User: How can an antibody grip a small surface that mixes acidic and basic side chains with a tyrosine and exposed loop backbone? The target is a helix-turn-helix domain-containing protein from Enterococcus cecorum.

Target sequence: MWEKIAYQLKKKGITKYRLAQLSGLSEETLTNIKLGRSKNPSFFTIYKISVALDISLESLIPDEWKE

Starting antibody Fv: VH: QVQLQESGPGLVKPSETLSLTCTVSGGSISSEDSYWGWIRQPPGKGLEWIGSIDDDGSTNYNPSLKSRVTISVDTSKNQFSLKMNSMTAADTAVYYCARRSFILDESSGSDSTSYFEYWGQGTLVTVSS VL: QSALTQPPSVSGAPGQRVAISCTGSSANTRYGFIAHWYQQLPRTAPKLLIYGKNNRASGVPDRFSGSQSGTSASLVITGLQPEDEADYFCQSLDFTTQVRVFGTGTKVTVL

Backbone model:
Amino acid sequence: MWEKIAYQLKKKGITKYRLAQLSGLSEETLTNIKLGRSKNPSFFTIYKISVALDISLESLIPDEWKE
Amino acid sequence: QVQLQESGPGLVKPSETLSLTCTVSGGSISSEDSYWGWIRQPPGKGLEWIGSIDDDGSTNYNPSLKSRVTISVDTSKNQFSLKMNSMTAADTAVYYCARRSFILDESSGSDSTSYFEYWGQGTLVTVSS
Amino acid sequence: QSALTQPPSVSGAPGQRVAISCTGSSANTRYGFIAHWYQQLPRTAPKLLIYGKNNRASGVPDRFSGSQSGTSASLVITGLQPEDEADYFCQSLDFTTQVRVFGTGTKVTVL
């Protein structure tokens, strides 16, 4: 999951901190996803990230979850 | 146990630049999950967050101070520093360095937020002509 | 990003219960209000007391506890002791700006 987020951050030229501002999530919440500590991010967490990045929820799905 | 110690001048003239260093011992400044920050307290008043450095090396500053503040890290010396331009009498305060920590538990959809677990002893900086 | 609101002072006799409020706004909550608490003895650095909902830092007596409801948090001291006379600060996050925000501070006086 973080790989998809990181790709979008690089593509848009924004930081994890800026994503926290845009999504209204704490930066610590994003760090827990980055470090693999957040095993089950809530649907609303993922939704807020998708809205902040202006992308579909599907764009955040790890490739190994797709057939 | 992580320990922090501030160092720098106790007296700064108006309009000049404050430069403070925090030396970290009992742990690595570049360890994962470690955030380092500066907080100040005018005498007899409350605490104000100045800024911090995140796990990816990026800096975040209180918007009220952002134009005047730079925080940097020297990993070879296990130190981080604060520079603050254009000092005025209103900037007279005790300056603390601190380590931010946060809980890794996200249960029930609660966001993680940071607390300041370890503090330096503080250093008084007086701005006077 | 206004400071979190605390009463300027509270007081109690030894053995009594005191409570310190810490009031934020909707900017400080997403899934609830989480406040961290610090004790500052005279002429010393702040010391972490309570973090998260109600986790005591190492060495903190169990007479100290925290709670949260809505946009407000409370630090409760039961069995008040003379050494509890100090300033107490809450701290949270402004989720809109990512600013780390402290409370206005409360002086606890032991009578």

Expert: It has to pair charges and satisfy polar groups while fitting closely enough to exclude water. Every structure and outcome here is a model's prediction, not an experimental result. Numbering is sequential along each chain; H: and L: mark the antibody's heavy and light chains, and unprefixed residues belong to the target. Each variant builds on the reference, the best design so far.

User: H:F102 lies against E28, T31 and N32, H:S112 hydrogen-bonds to S26, T29 and N32, L:Y31 grazes F44 and T45, and L:T97's backbone bonds to Y17. Is the predicted effect of H:F102H, H:S112K, L:Y31A and L:T97F enhancing, neutral or detrimental?

Expert: Detrimental, with no reliable binding arrangement predicted. A long lysine may not fit the serine's polar niche, though any of the edits could be responsible.

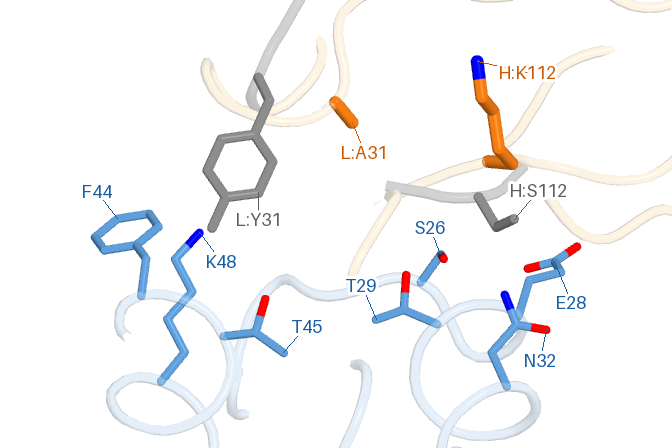
H:S112K and L:Y31A near S26, T29, N32 and F44, with old side chains gray, new ones orange and target residues blue. Throughout, dashed lines are the polar contacts of just the one model drawn; the description keeps to bonds found in a majority of the models.

User: H:D54, in CDR-H2, sits near the like-charged E27. Which way does predicted affinity move with H:D54Y?

Expert: Downward. Removing a repulsion sounds helpful, but the complex becomes uncertain, leaving no contacts to explain the drop.

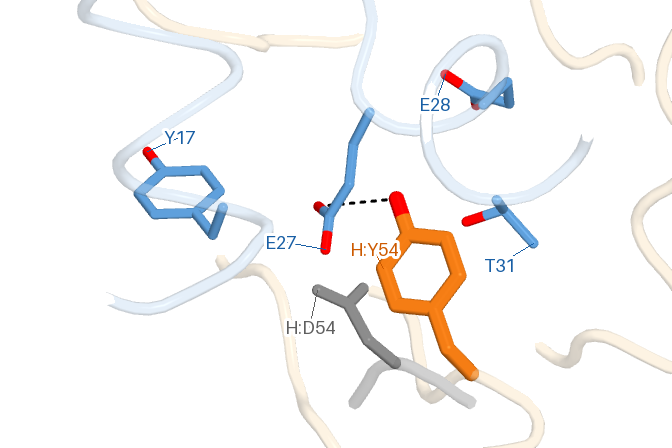
H:D54Y beside Y17, E27, E28 and T31.

User: Now H:D54Y joins H:S58Y, H:F102Y and L:T29V. H:S58 and L:T29 have no steady contacts, while H:F102 meets E28, T31 and N32. Does this retain, exceed or fall short of the reference's predicted binding?

Expert: It exceeds it and becomes the reference. H:Y54 rests against Y17 and E27, H:Y58 against Y17, and H:Y102 against E28 and R37; L:V29 makes no steady contact. H:D56 also gains a hydrogen bond to Y17. Enclosing that tyrosine plausibly helps, but H:D54Y alone is unfavorable, so the credit belongs to the combination.

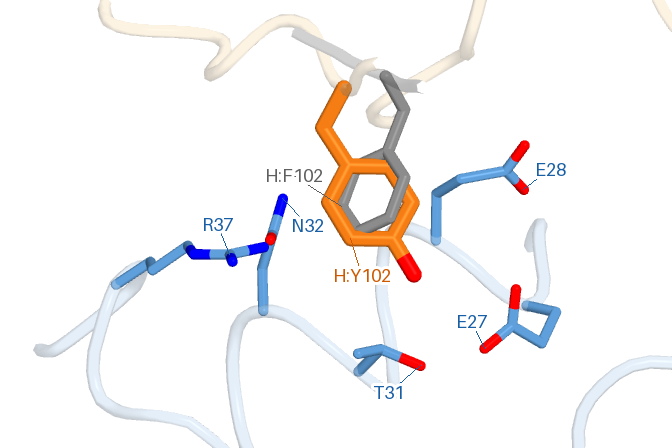
H:F102Y among E28, T31, N32 and R37.

User: H:D56 bonds to Y17, H:L104 touches R37, H:G109 brushes S42 and T45, and L:Q98 bonds to L25's backbone. What happens to predicted binding with H:D56E, H:L104G, H:G109P and L:Q98T?

Expert: It gets much weaker, and the antibody docks differently. H:E56 and H:G104 have no steady partners, H:P109 meets Y17, and L:T98 lands by K11 and K12. Losing several anchors together probably undoes the original arrangement.

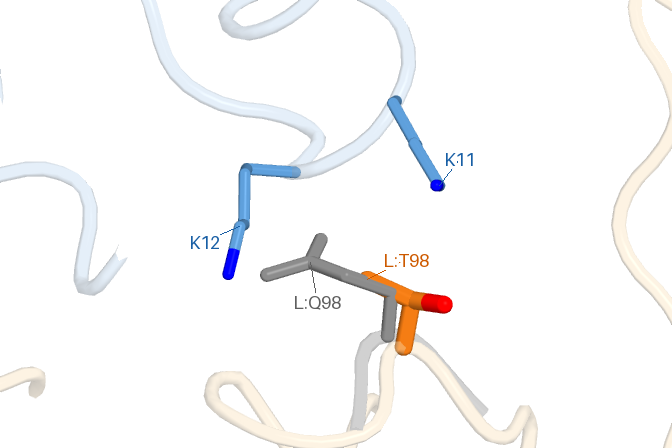
L:Q98T near K11 and K12, with the old binder overlaid on the new pose.

User: H:L104, in CDR-H3, leans on R37. Would an H:L104M variant be expected to beat the reference?

Expert: Most likely, yes, and it is carried forward. Methionine keeps the R37 contact, while neighboring H:I103 gains a backbone hydrogen bond to N32. The flexible, unbranched side chain may let the loop settle more snugly.

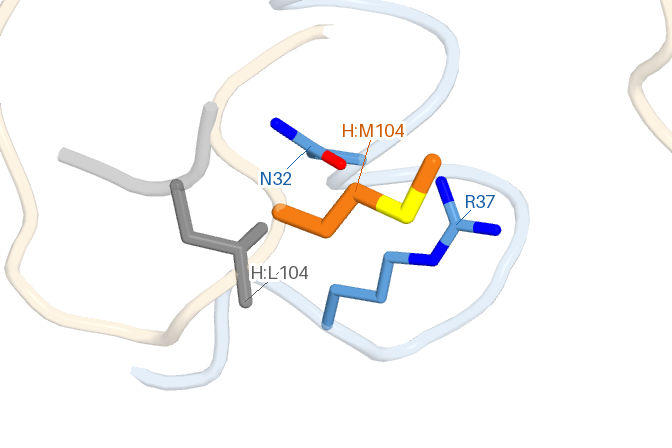
H:L104M beside N32 and R37.

User: H:Y58 touches Y17, H:Y102 touches E28 and N32 and bonds to R37, L:R30 meets L25, and L:F95 covers G24 and S26. How would you classify the predicted effect of H:Y58F, H:Y102N, L:R30P and L:F95L?

Expert: Strongly detrimental, with no dependable docking. Two aromatic rings disappear and proline constrains CDR-L1. Either could matter, but the effects cannot be separated.

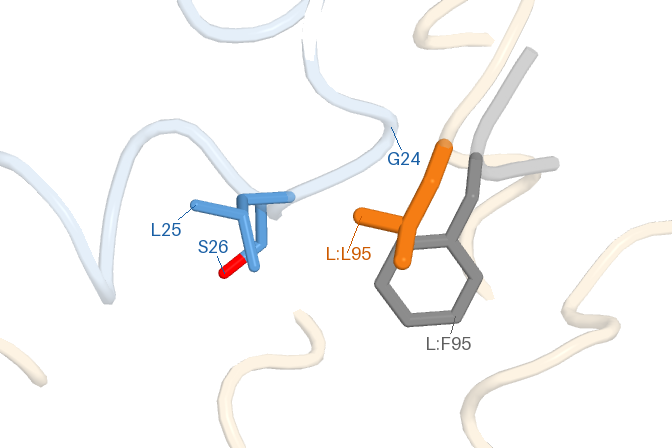
L:F95L by G24, L25 and S26, with the variant overlaid on the earlier pose.

User: H:Y54 lies against Y17 and E27 and hydrogen-bonds to the latter. Where does H:Y54W send predicted affinity?

Expert: Sharply downward. Tryptophan keeps those contacts and also reaches E28 and T31. However, the H:R100 salt bridge to E27, the H:I103 bond to N32 and the H:M104 contact with R37 all vanish. The larger ring seems to displace CDR-H3, costing more than it adds.

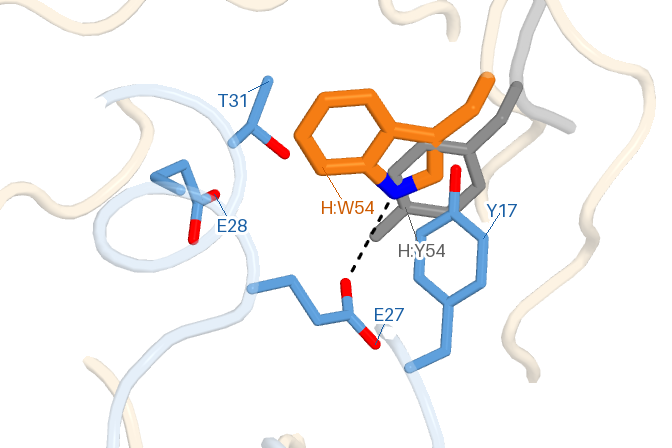
H:Y54W among Y17, E27, E28 and T31.

User: H:Y102 and H:M104 meet R37, H:S112's backbone bonds to S26 and T29, and H:S114 bonds to E28 through backbone and side chain. Does a variant with H:Y102E, H:M104I, H:S112Q and H:S114N retain the reference's predicted binding?

Expert: It falls far short, and its placement is uncertain. The new glutamate could repel E28, and enlarging both serines could crowd the loop, though neither idea is tested alone.

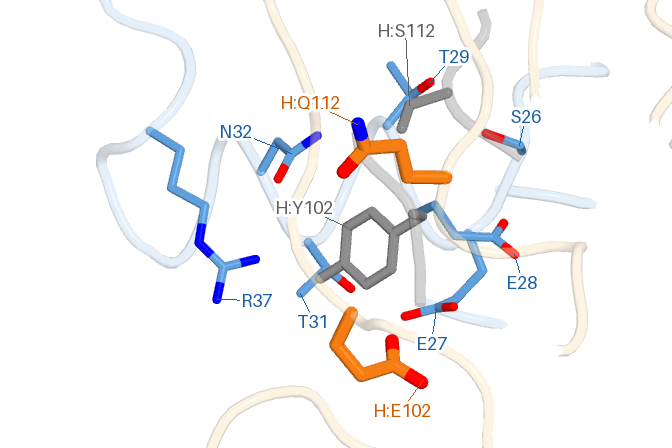
H:Y102E and H:S112Q near S26, E28, T29 and R37, with the variant overlaid on the earlier pose.

User: H:Y35, in CDR-H1, has no steady target contact. What happens to predicted binding with H:Y35M?

Expert: It improves, making this the reference. Methionine has no steady contact either, yet L:Q98 gains a hydrogen bond to A20's backbone and touches Q21. The effect is presumably indirect, perhaps through how the loops sit together.

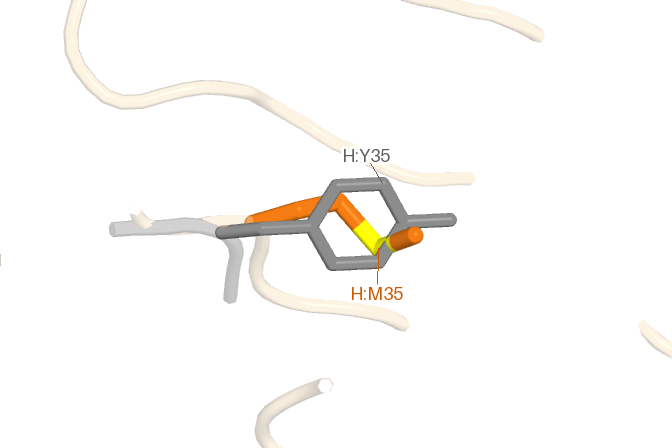
H:Y35M, with no target residue close enough to draw.

User: H:Y54 and H:Y58 flank Y17, with H:Y54 also bonding to E27. L:Y31 bonds to S42 and touches F44, and L:R100 pairs with E28. Would H:Y54M, H:Y58L, L:Y31H and L:R100K be expected to beat the reference?

Expert: Probably not; the variant falls far short. L:K100 keeps the salt bridge and H:M54 still touches Y17, but H:L58 loses contact, L:H31 only skims F44, and H:D56 lets go of Y17. Dismantling the aromatic cluster is a plausible, unisolated cause.

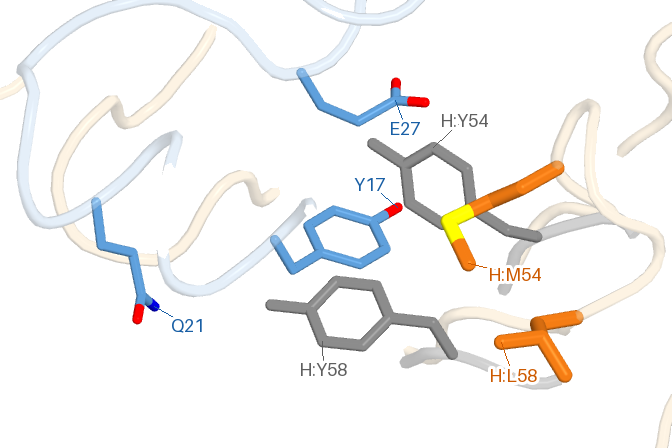
H:Y54M and H:Y58L near Y17, Q21 and E27.

User: L:Q98, in CDR-L3, bonds to the backbone of A20 and L25 and rests against Q21. Is L:Q98V predicted to be enhancing, neutral or detrimental?

Expert: Severely detrimental; the model finds no convincing complex. Valine lacks both glutamine's reach and its hydrogen-bonding amide, which suggests those backbone bonds are an important anchor.

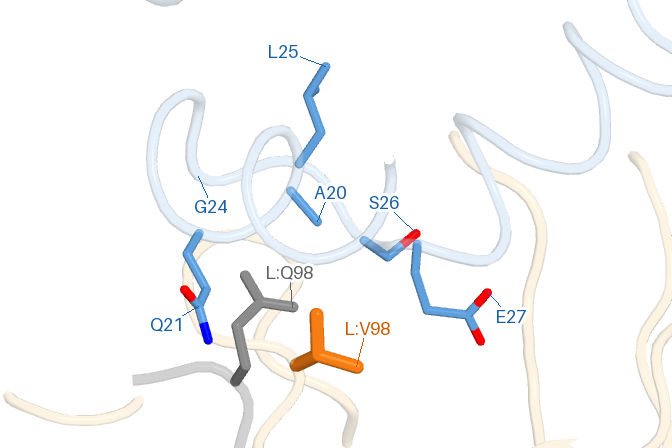
L:Q98V near A20, Q21 and L25, with the variant overlaid on the earlier pose.

User: L:Y31 bonds to S42 and lies against F44. Which direction does predicted affinity take with L:Y31E?

Expert: It stays about level, so the reference stands. Glutamate finds no steady partner, while L:R30 leaves F44 and approaches the like-charged K48. These contacts appear dispensable.

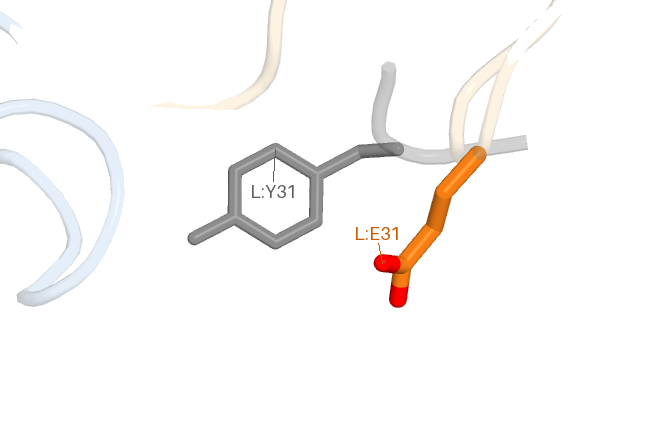
L:Y31E, with the old binder overlaid on the new pose and no target residue close enough to draw.

User: H:S114 holds E28 through backbone and side-chain hydrogen bonds. Does H:S114T retain, exceed or fall short of the reference's predicted binding?

Expert: It roughly retains it and is not carried forward. Threonine preserves both bonds, presumably because it offers a similarly placed hydroxyl, although H:Y54 loses its bond to E27.

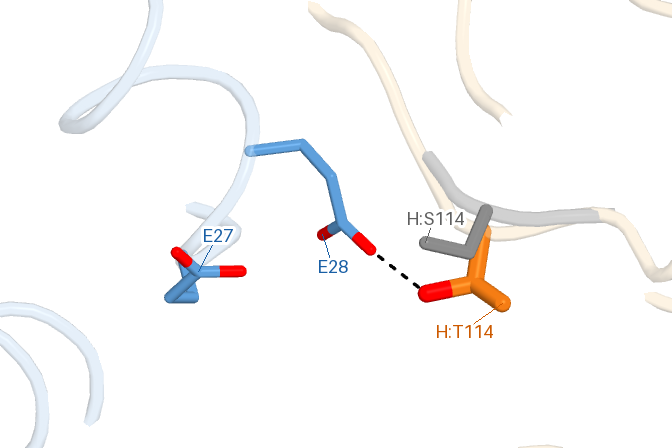
H:S114T beside E27 and E28.

User: L:L93, in CDR-L3, sits against S26. What does L:L93N do to predicted binding?

Expert: It weakens greatly, with no trustworthy placement. Asparagine is similar in size but polar, so this spot probably needs a nonpolar surface, whether to meet the target or to support the loop.

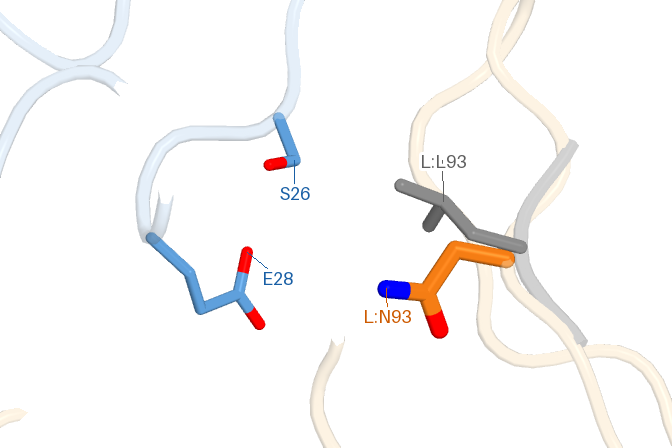
L:L93N near S26 and E28, with the variant overlaid on the earlier pose.

User: H:I103's backbone bonds to N32, H:S114 and L:R100 hold E28, and L:Q98 bonds to A20 and L25. Would H:I103Y, H:S114Q, L:Q98L and L:R100K be expected to outdo the reference?

Expert: Probably not; predicted binding is far weaker and the docking unresolved. Leucine, like valine, lacks the amide of L:Q98, which might suffice, though the other edits may contribute.

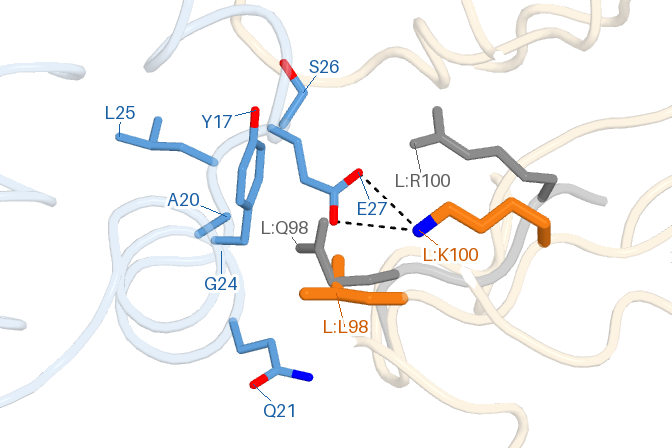
L:Q98L and L:R100K near A20, Q21, L25 and E27.

User: H:Y102 bonds to R37, H:S114 to E28, L:R30 to G24's backbone and L:Y31 to S42. How would you classify the predicted effect of H:Y102R, H:S114N, L:R30Y and L:Y31S?

Expert: Strongly detrimental, without a credible bound structure. The arginine at H:102 could repel R37, and asparagine may not reproduce serine's grip on E28. The individual contributions remain unknown.

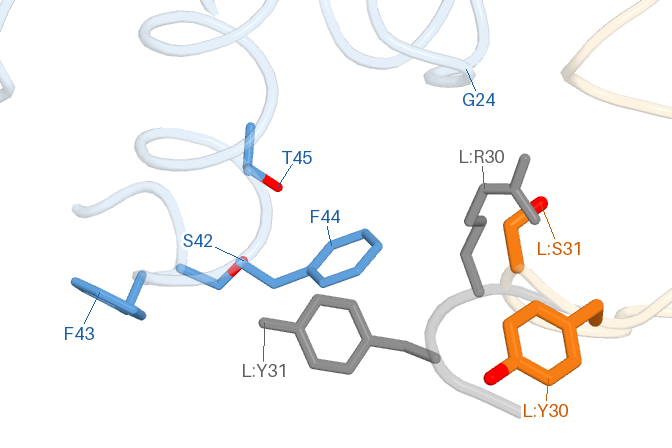
L:R30Y and L:Y31S near G24, S42 and F44, with the variant overlaid on the earlier pose.

User: Which design comes out best overall?

Expert: The one carrying H:Y35M, H:D54Y, H:S58Y, H:F102Y, H:L104M and L:T29V. It is predicted to bind far better than the start, with a confidently modelled interface.

Its sequence: VH: QVQLQESGPGLVKPSETLSLTCTVSGGSISSEDSMWGWIRQPPGKGLEWIGSIYDDGYTNYNPSLKSRVTISVDTSKNQFSLKMNSMTAADTAVYYCARRSYIMDESSGSDSTSYFEYWGQGTLVTVSS VL: QSALTQPPSVSGAPGQRVAISCTGSSANVRYGFIAHWYQQLPRTAPKLLIYGKNNRASGVPDRFSGSQSGTSASLVITGLQPEDEADYFCQSLDFTTQVRVFGTGTKVTVL

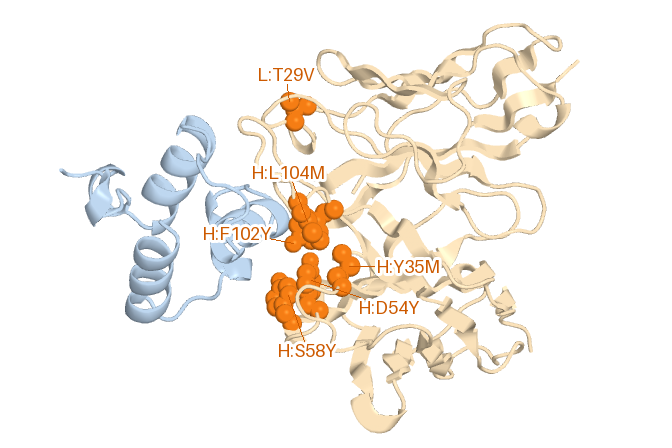
The whole final complex, with the target pale blue, the binder pale orange and side chains that differ from the start as orange spheres.

User: What does this target want from a binder?

Expert: Around Y17, the predictions favor tyrosines at H:54 and H:58 alongside H:D56, though the evidence supports them only as a group. The acidic pair E27 and E28 takes salt bridges from H:R100, with L:R100 and a small hydroxyl side chain at H:114 also holding E28. R37 is met by H:D33, H:Y102 and a flexible methionine at H:104.

From A20 to S26, the predictions favor glutamine at L:98 for backbone hydrogen bonds and nonpolar leucine at L:93, with L:F95 and the backbone of H:S112 completing the contact. Methionine at H:35 seems to help indirectly, while L:31 tolerates glutamate.

They argue against tryptophan at H:54, a polar replacement at L:93 and losing the amide at L:98. Extra contacts are a poor trade when they come at the expense of existing anchors.